# Reading a nanobody interface, side chain by side chain

The target is a VCBS repeat-containing protein from Flavobacterium, possibly just one domain of it: MIEKETDLNYSKVVKSFFKDNSDLEVIIKGNIDNLKESYIEVKTKTNSKKYFEEIPAQGTDGFYIADFNGDGKKDFKIVCYYMGSGLASLNVRVIYFFQKDDKKFTKISFDDKIGKNITERDLNADGNFEIITMTLQNHKNHNYWLFNLYNFVNENLVCVNNLMNYPIMVQYLFEENYKVTKKLTMKEMKKYELKRPKEFLIDN

The starting binder is a 115-residue nanobody: EVQLVESGGGLVQAGESLRLSCAASGSITDIDYMGWYRQPPGKQREGVAAILESGLPVYAESVKGRFAISKANAKNTVYLQMNSLRPEDTAVYYCKVFKGFAEYWGQGTQVTVSS

In silico complex, binder last:
């Protein structure tokens, strides 16, 4: 008898998500045999759309609701975790759904290394949250955590590092890379600016 | 600062089981996840399993179905139950805690699986 692993099925209903007090339903369908066939279906009172997204079979452990871009509409974020290879093994897939008119969404997703608690801040107090990313970056045979900043503007992510002198690099110390190096200058760090997060996807 | 103490490694035969433990102490509030890496002889360190604050386990494909990660929240201790061990599971196993953008590592425990 061949025993198959069950594909991820996750459903969330958010009561009174929209201004008219109608509900949002979000359905995640994993495909353990082919991640490219995974999707997130977003259902409202008036429409339904499937958004393609590679979803790890291990599921999701984060569903967050906020006005992330300061436009007065609720948005939502899904966070998926999966084990990778190499030095930094736990990977995060961050998936934003930014509400636009008519209960439709722009989906933006990317790979990251940050856990649950620090991915958005209103660093410049403009109501549009800065999205902070953290990735592993090699520089001259030493490893660093590399931070970049983004805003959601005009249905896209825009790099906004210049608001706060990003990118910032903080040395990651590990065994043969345990030697503390000189602090990098802003000029040195700037060459590691990422105009887009890693593995960036956008779906309108 | 977080301090990690691993235990439970050793020498076993293929098909046998081992259980690793990792106890975290020090500044242990707001841990994002705990987990296990391993470094096979002559290879780079690789991820094995992690457990999130929520209790969600995450596994490397090579160990899924054979290994089980769990935690005792009251003790800030994570366990790795390793079943159906194979010679290719031979490695130094390291505990890791991720907290506040920092990674904290244990000193490692040797697991050797003979054929």
């Amino acid at each position: 008898m061949i025993e198959k692993e069950t594909d991820l099925n996750y459903s969330k209903v958010v009561k009174s998500f929209f201004k008219d007090n109608s509900d949002l339903e979000v359905i995640i369908k994993g495909n353990i045999d082919n991640l490219k066939e995974s999707y997130i279906e977003v259902k409202t009172k008036t429409n339904s759309k499937k958004y393609f997204e590679e979803i790890p079979a291990q599921g999701t452990d984060g569903f967050y609701i906020a006005d992330f871009n300061g436009d007065g509409k609720k948005d939502f974020k899904i966070v998926c975790y999966y084990m990778g290879s190499g030095l930094a093994s736990l990977n995060v897939r961050v998936i934003y759904f930014f509400q636009k008119d008519d209960k439709k969404f722009t989906k933006i997703s990317f790979d990251d290394k940050i856990g649950k608690n620090i991915t958005e801040r209103d660093l410049n107090a403009d109501g549009n949250f800065e999205i902070i990313t953290m990735t592993l970056q090699n520089h001259k045979n030493h490893n660093y955590w590399l931070f970049n900043l983004y805003n959601f503007v005009n249905e896209n992510l825009v790099c906004v590092n210049n608001l706060m002198n990003y990118p910032i690099m903080v040395q990651y110390l590990f065994e043969e890379n345990y030697k503390v190096t000189k602090k990098l200058t802003m000029k040195e760090m700037k060459k590691y600016e990422l105009k887009r997060p890693k593995e960036f996807l956008i779906d309108n | 600062e977080v301090q990690l103490v691993e235990s439970g490694g050793g020498l076993v035969q293929a098909g046998e089981s081992l259980r690793l433990s990792c106890a975290a102490s020090g500044s242990i509030t707001d841990i994002d996840y705990m987990g296990w890496y391993r470094q096979p002889p002559g290879k780079q360190r690789e991820g094995v399993a992690a457990i999130l604050e929520s209790g969600l386990p995450v596994y490397a494909e090579s160990v899924k179905g054979r290994f089980a990660i769990s935690k005792a929240n009251a003790k800030n201790t994570v366990y790795l139950q390793m079943n159906s061990l194979r010679p290719e599971d031979t490695a130094v196993y390291y505990c890791k805690v991720f907290k506040g953008f920092a990674e904290y590592w244990g000193q490692g425990t040797q697991v050797t699986v003979s054929s």

Numbering runs sequentially along each chain and follows no antibody scheme. All structures and binding outcomes here come from computation, and none from measurement.

The target site combines strand residues, including Tyr81, Tyr82, Met134 and Phe147, with loops bearing Gln58, Asp61, Leu90 and Tyr172. The nanobody meets it with all three CDR loops and part of its framework. Below, replaced residues always belong to the binder, and the partners they touch to the target. Each mutant is built on the current lead, initially the starting design, and compared with it.

## 1. Position 28

The first mutant has threonine in place of Ile28, a CDR1 residue with no steady target contact. The replacement is predicted to be harmless but no help, and is not kept. Threonine makes no lasting contact either, which probably explains the indifference.

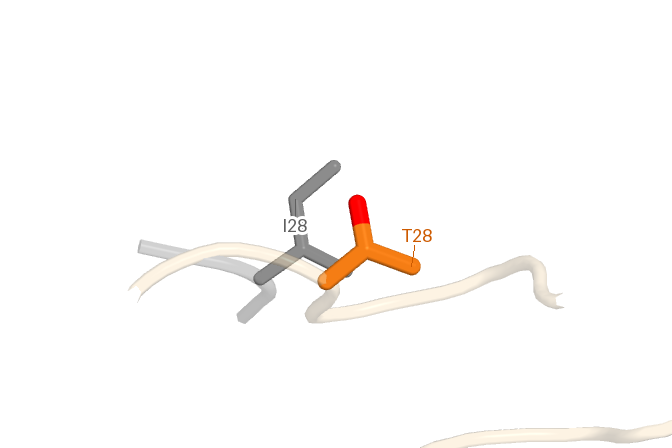
Threonine in place of Ile28, with no target residue near enough to draw; close-ups show old side chains gray, new ones orange and target residues blue. Here and below, any dashes link polar atoms that lie close in one sampled model; the discussion ignores those that don't recur across predictions.

## 2. Positions 98 and 103

In CDR3, valine goes in place of Phe98, which rests on target Met134, and phenylalanine in place of Glu103, which lies against Tyr172 and hydrogen-bonds to it. The pair is disfavored by the calculation and dropped. No reliable binding geometry emerges, so any structural explanation is uncertain.

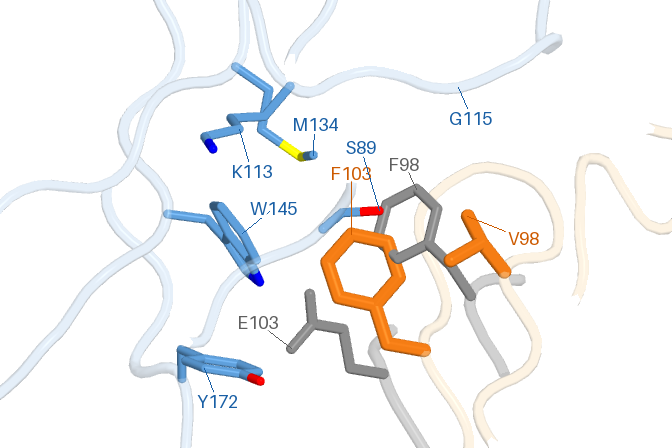
Valine at 98 and phenylalanine at 103, with target Met134, Trp145 and Tyr172.

## 3. Positions 56 and 101

This mutant carries phenylalanine in place of CDR2's Leu56, which touches Asp61, and leucine in place of CDR3's Phe101, which touches Ile114, Met134 and Phe147. Predicted affinity increases, making this the current lead.

Phe56 spreads across target Thr60, Asp61 and Tyr81. Leu101 nestles among Trp145, Phe147 and Val170, and its backbone hydrogen-bonds to Trp145. The binder's Tyr33 and Tyr37 also gain contacts. A broader face at 56 and a smaller nonpolar group at 101 may both fit better, but their contributions cannot be separated.

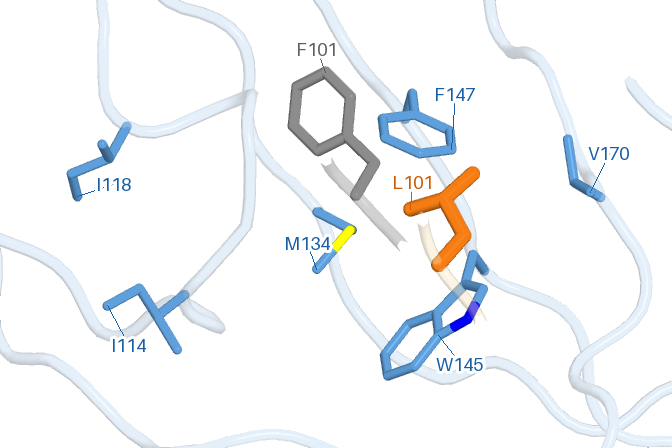
Leucine in place of Phe101, with target Trp145, Phe147 and Val170.

## 4. Position 54

Arginine goes in place of Ser54, a CDR2 residue hydrogen-bonded to Asp61. The replacement is expected to reduce affinity and is rejected. Although arginine could pair with aspartate, it finds no stable partner, and the binder's Tyr33 and Arg45 lose contacts too. A short hydroxyl side chain seems better matched to this spot.

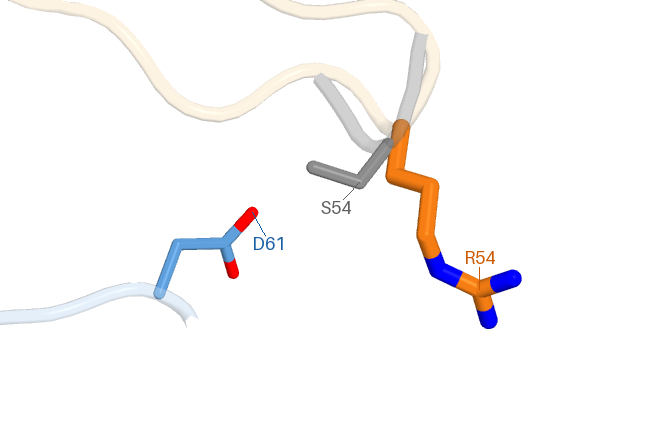
Arginine in place of Ser54, beside target Asp61.

## 5. Position 58

Here threonine stands in place of Val58, which sits in CDR2 against target Gln58, Tyr81, Tyr82, Met83 and Leu90. Predicted affinity decreases sharply, so valine stays.

Threonine hydrogen-bonds to Gln58 and the Met83 backbone but loses Tyr81, while the binder's Ala50 leaves Leu90. The two side chains are nearly the same shape, so polarity is the likely problem: new hydrogen bonds need not repay the cost of burying a hydroxyl.

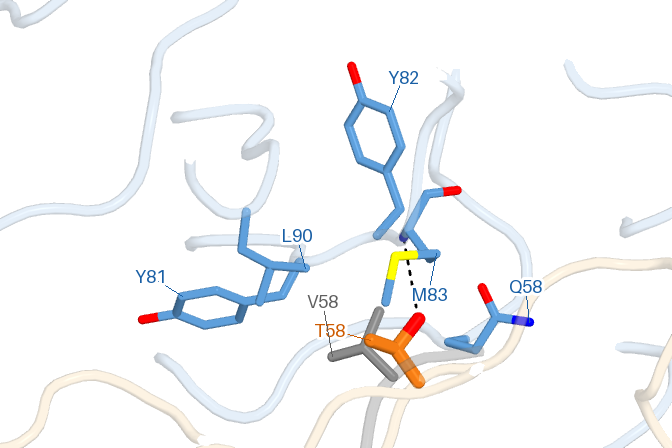
Threonine in place of Val58, among target Gln58, Tyr81, Tyr82, Met83 and Leu90.

## 6. Positions 33 and 103

Histidine goes in place of CDR1's Tyr33, which touches Ser89, Leu90 and Ile114 and bonds to the Leu90 backbone. Leucine goes in place of Glu103, now hydrogen-bonded to both Tyr172 and the Ser89 backbone. The mutant underperforms in silico and is set aside.

His33 retains only Leu90, and Leu103 touches Tyr172 and Phe174 without either hydrogen bond. The reduced packing or the missing bonds could be responsible.

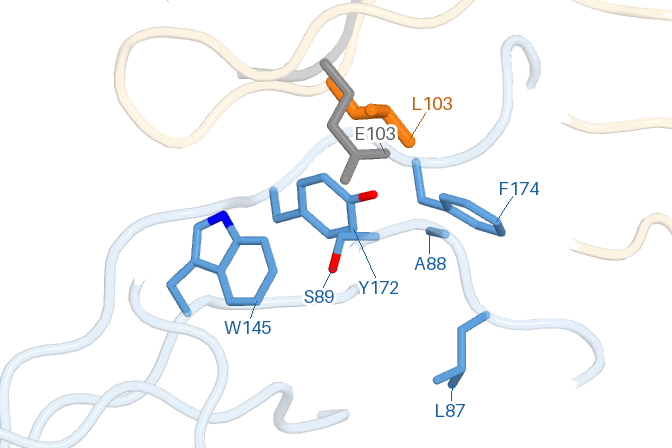
Leucine in place of Glu103, near target Ser89, Tyr172 and Phe174.

## 7. Positions 56 and 58

Lysine in place of Phe56, which covers Thr60, Asp61 and Tyr81, accompanies leucine in place of Val58, which lies in the patch around Tyr82. The combination is predicted to be harmful, and the current lead stands.

Lys56 bonds to the backbone of target Gln58 but gives up Thr60 and Tyr81, while Leu58 loses Met83 and Leu90. Poorer nonpolar packing at either position is a plausible cause.

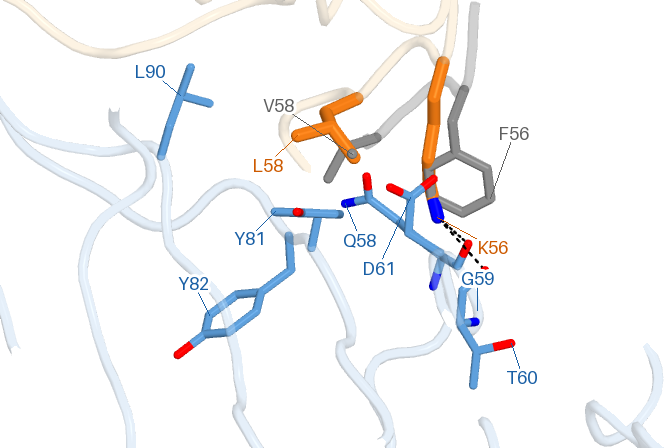
Lysine at 56 and leucine at 58, with target Gln58, Asp61, Tyr81 and Tyr82.

## 8. Position 33

Phenylalanine in place of Tyr33 removes just the hydroxyl from a residue that touches Ser89, Leu90 and Ile114 and bonds to the Leu90 backbone. The calculation favors this mutant, which becomes the current lead.

The ring keeps all three partners, without the hydrogen bond. That bond was apparently dispensable, and a fully nonpolar ring may be easier to bury beside leucine and isoleucine.

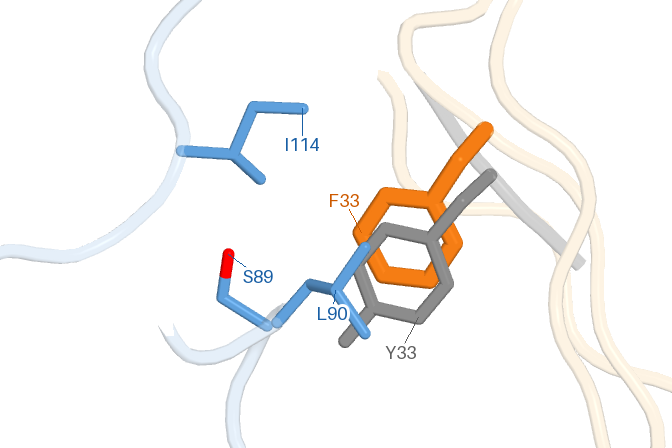
Phenylalanine in place of Tyr33, against target Ser89, Leu90 and Ile114.

## 9. Positions 58 and 59

Glutamine goes in place of Val58, currently against Tyr81, Tyr82 and Met83, and methionine in place of Tyr59, which only grazes target Gln58 and Met83. The pair is strongly disfavored by the calculation and discarded. The modelled complex is too uncertain to interpret, although trouble with a polar residue at 58 would echo the threonine result.

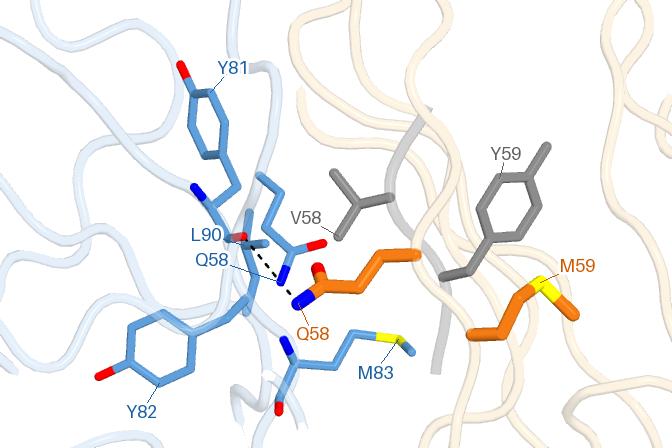
Glutamine at 58 and methionine at 59, with target Tyr81, Tyr82 and Met83.

## 10. Positions 56 and 96

This mutant has tyrosine in place of Phe56, which rests on Thr60 and Asp61, and isoleucine in place of CDR3's Lys96, which bonds to the Leu87 backbone. It is expected to reduce affinity greatly, and neither replacement is kept.

Tyr56 preserves the packing and adds a bond to the Thr60 backbone. Ile96 holds no partner, and the binder's Tyr37 loses Met83 and Leu87. Suspicion falls on removing lysine's amino group, though that change is not tested alone.

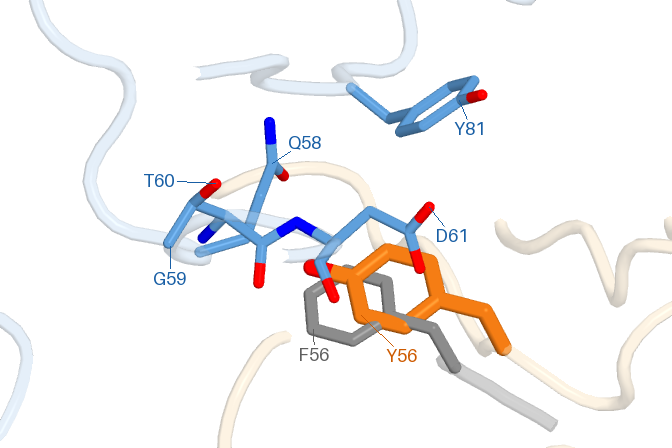
Tyrosine in place of Phe56, beside target Thr60 and Asp61.

## 11. Positions 33 and 53

Tyrosine returns in place of Phe33, which contacts Ser89, Leu90 and Ile114, along with glutamine in place of CDR2's Glu53, which has no regular partner. The mutant underperforms badly in silico and is dropped.

Tyr33 touches only Leu90, Gln53 just brushes Lys116, and the binder's Tyr37, Arg45 and Lys96 all release Leu87. This agrees with the earlier preference for phenylalanine, but losing glutamate's charge may also matter.

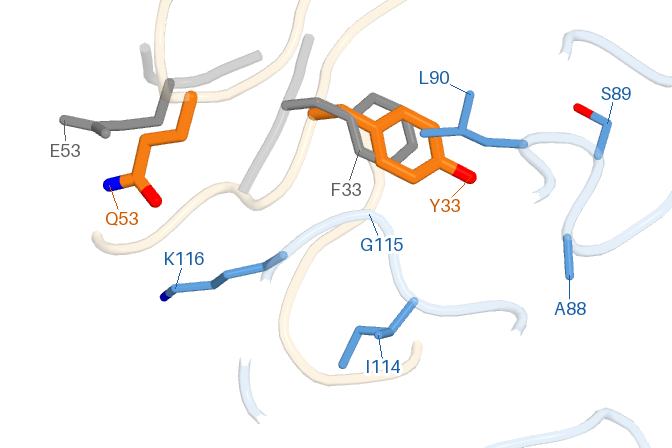
Tyrosine at 33 and glutamine at 53, with target Leu90, Ile114 and Lys116.

## 12. Positions 31 and 58

Arginine goes in place of Ile31, a CDR1 residue without a steady partner, and leucine in place of Val58, which meets Tyr81, Tyr82 and Met83. Predicted affinity decreases steeply, so the current lead remains. The binder's placement is unreliable, leaving the cause open. Leucine's extra bulk is one candidate.

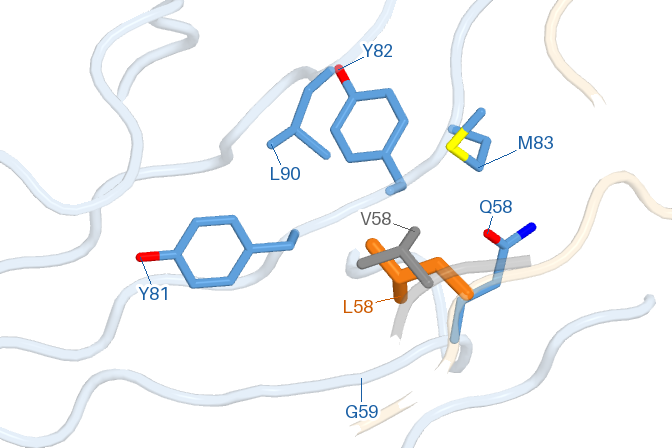
Leucine in place of Val58, near target Tyr81, Tyr82 and Met83.

## 13. Positions 57 and 103

Threonine in place of Pro57, a CDR2 residue with no stable target contact, joins aspartate in place of Glu103, which bonds to Tyr172 and the Ser89 backbone. The pair is predicted to be helpful and gives the new current lead.

Thr57 only skims target Gln58. Asp103 keeps both hydrogen bonds, and the binder's Trp105 gains Leu87. The shorter acid may draw the surfaces together, or removing proline may relax CDR2.

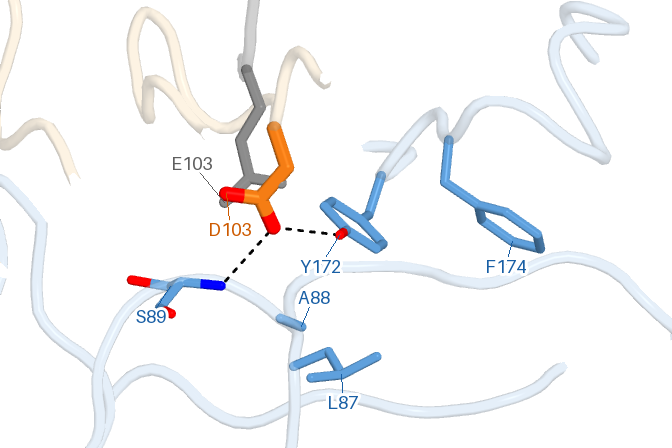
Aspartate in place of Glu103, with target Leu87, Ser89 and Tyr172.

## 14. Positions 57 and 103 again

Now arginine stands in place of Thr57, which skims target Gln58, and glutamate in place of Asp103, the partner of Ser89 and Tyr172. The calculation disfavors the mutant, and it is not kept.

Arg57 finds no lasting contact. Glu103 makes both hydrogen bonds, but the binder's Trp105 loses Leu87. That fits a preference for the shorter acid, without clearing arginine of blame.

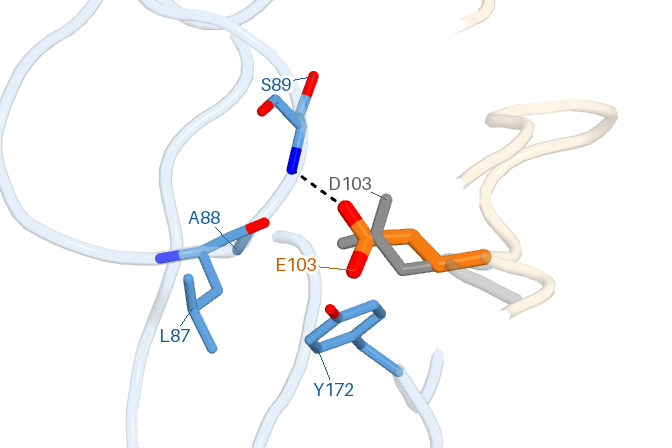
Glutamate in place of Asp103, with target Leu87, Ala88, Ser89 and Tyr172.

## 15. Methionine 98 with glutamate 103

Methionine goes in place of Phe98, now lying against Ser89, Ile114 and Trp145, and glutamate in place of Asp103, which bonds to Ser89 and Tyr172. The pair is predicted to be very harmful and is rejected.

Met98 retains only Ser89, and the binder's Lys96 loses its bond to that residue's backbone. Since glutamate preserves its hydrogen bonds and did less damage in the previous mutant, the missing ring is the likelier cause.

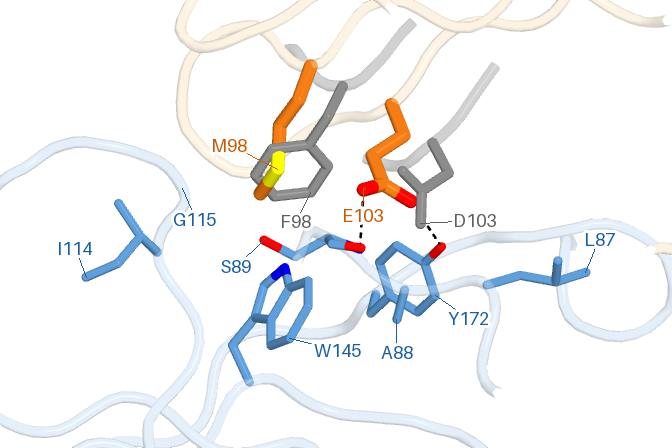
Methionine at 98 and glutamate at 103, with target Ser89, Ile114, Trp145 and Tyr172.

## 16. Leucine 98 with valine 103

Leucine in place of Phe98 removes the ring between Ile114 and Trp145, while valine in place of Asp103 removes the carboxylate serving Ser89 and Tyr172. The mutant falls far behind in silico and is discarded. No trustworthy arrangement emerges, so neither loss can be singled out.

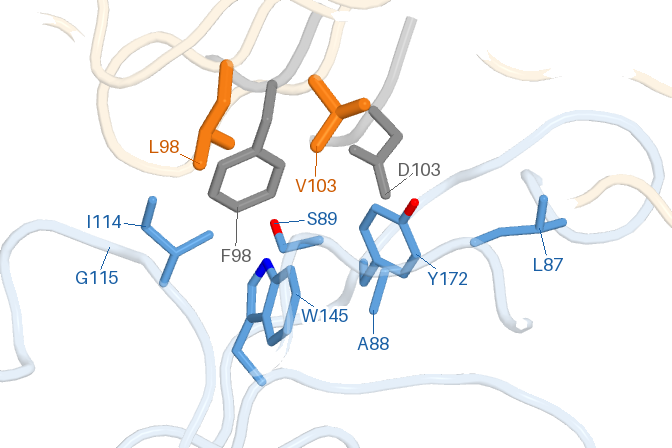
Leucine at 98 and valine at 103, with target Ser89, Ile114, Trp145 and Tyr172.

## 17. Tryptophan 98 with proline 103

Tryptophan goes in place of Phe98, which touches Ser89, Ile114 and Trp145, and proline in place of Asp103, with its bonds to Ser89 and Tyr172. Predicted affinity decreases greatly, leaving the current lead unchanged.

Trp98 reaches Ala88 and Tyr172 but leaves Ile114, and the binder's Leu101 loses its packing against Trp145. Pro103 touches Tyr172 without hydrogen-bonding. The larger ring may crowd CDR3, and proline may distort it.

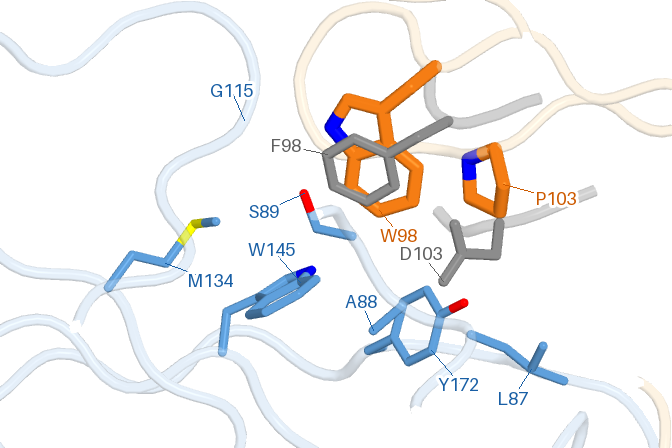
Tryptophan at 98 and proline at 103, with target Ala88, Ser89, Trp145 and Tyr172.

## 18. Positions 59 and 103

Leucine stands in place of Tyr59, which grazes target Gln58 and Met83, and serine in place of Asp103, the partner of Ser89 and Tyr172. The pair is expected to reduce affinity and is dropped.

Leu59 remains peripheral. Ser103 bonds to Tyr172 but not Ser89, and the binder's Lys96 shifts its bond from the Ser89 backbone to that of Ala88. A single hydroxyl probably cannot do all the work of a carboxylate.

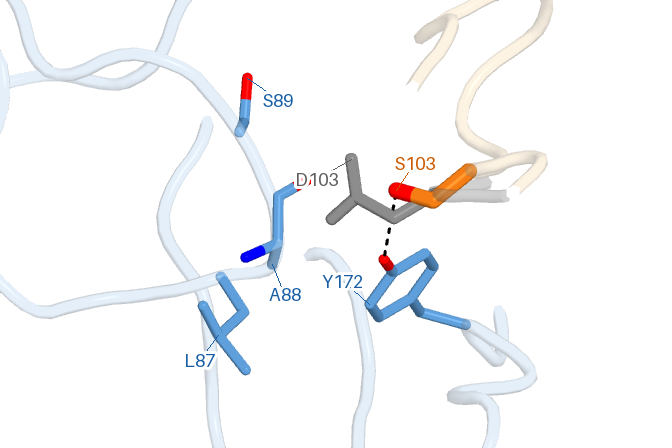
Serine in place of Asp103, near target Ala88, Ser89 and Tyr172.

## The resulting design

Mutant 13 is the best overall, carrying Phe33, Phe56, Thr57, Leu101 and Asp103. It far outperforms the starting design in silico, and its interface is modelled with confidence.

Its sequence is: EVQLVESGGGLVQAGESLRLSCAASGSITDIDFMGWYRQPPGKQREGVAAILESGFTVYAESVKGRFAISKANAKNTVYLQMNSLRPEDTAVYYCKVFKGLADYWGQGTQVTVSS

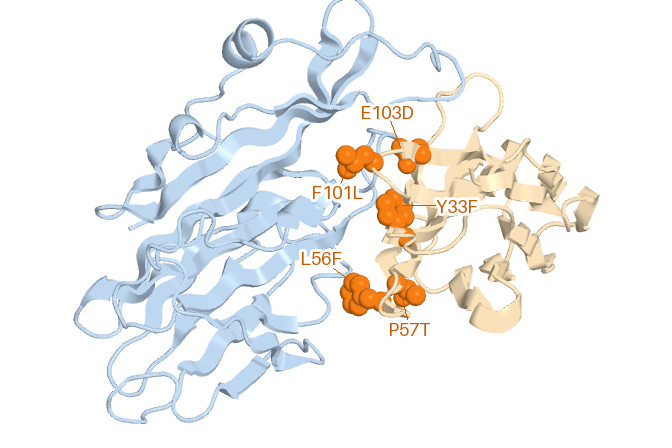
The final complex, with the target pale blue, the binder pale orange and side chains that differ from the start as orange spheres.

## What this target wants

The predictions favor closely fitted nonpolar side chains. Binder position 58 is best served by valine against target Tyr81, Tyr82 and Met83, and position 33 by phenylalanine against Leu90 and Ile114. Single replacements support both choices. Paired replacements suggest phenylalanine at 56 over Thr60, Asp61 and Tyr81, phenylalanine at 98 between Ile114 and Trp145, and leucine at 101 among Trp145, Phe147 and Val170.

The favored polar residues are serine at 54, near target Asp61, and, on paired evidence, lysine at 96 and aspartate at 103. The lysine bonds to the Leu87 and Ser89 backbone, while the aspartate links Ser89 and Tyr172. The binder's framework residues Tyr37, Arg45 and Trp105 gather around target Leu87.

The calculations argue against polar or larger residues at 58, a ring hydroxyl at 33, arginine at 54, resizing the side chain at 98, and giving up the charged groups at 96 and 103. At this site, an added hydrogen bond is a poor guide to predicted affinity when it comes at the expense of packing.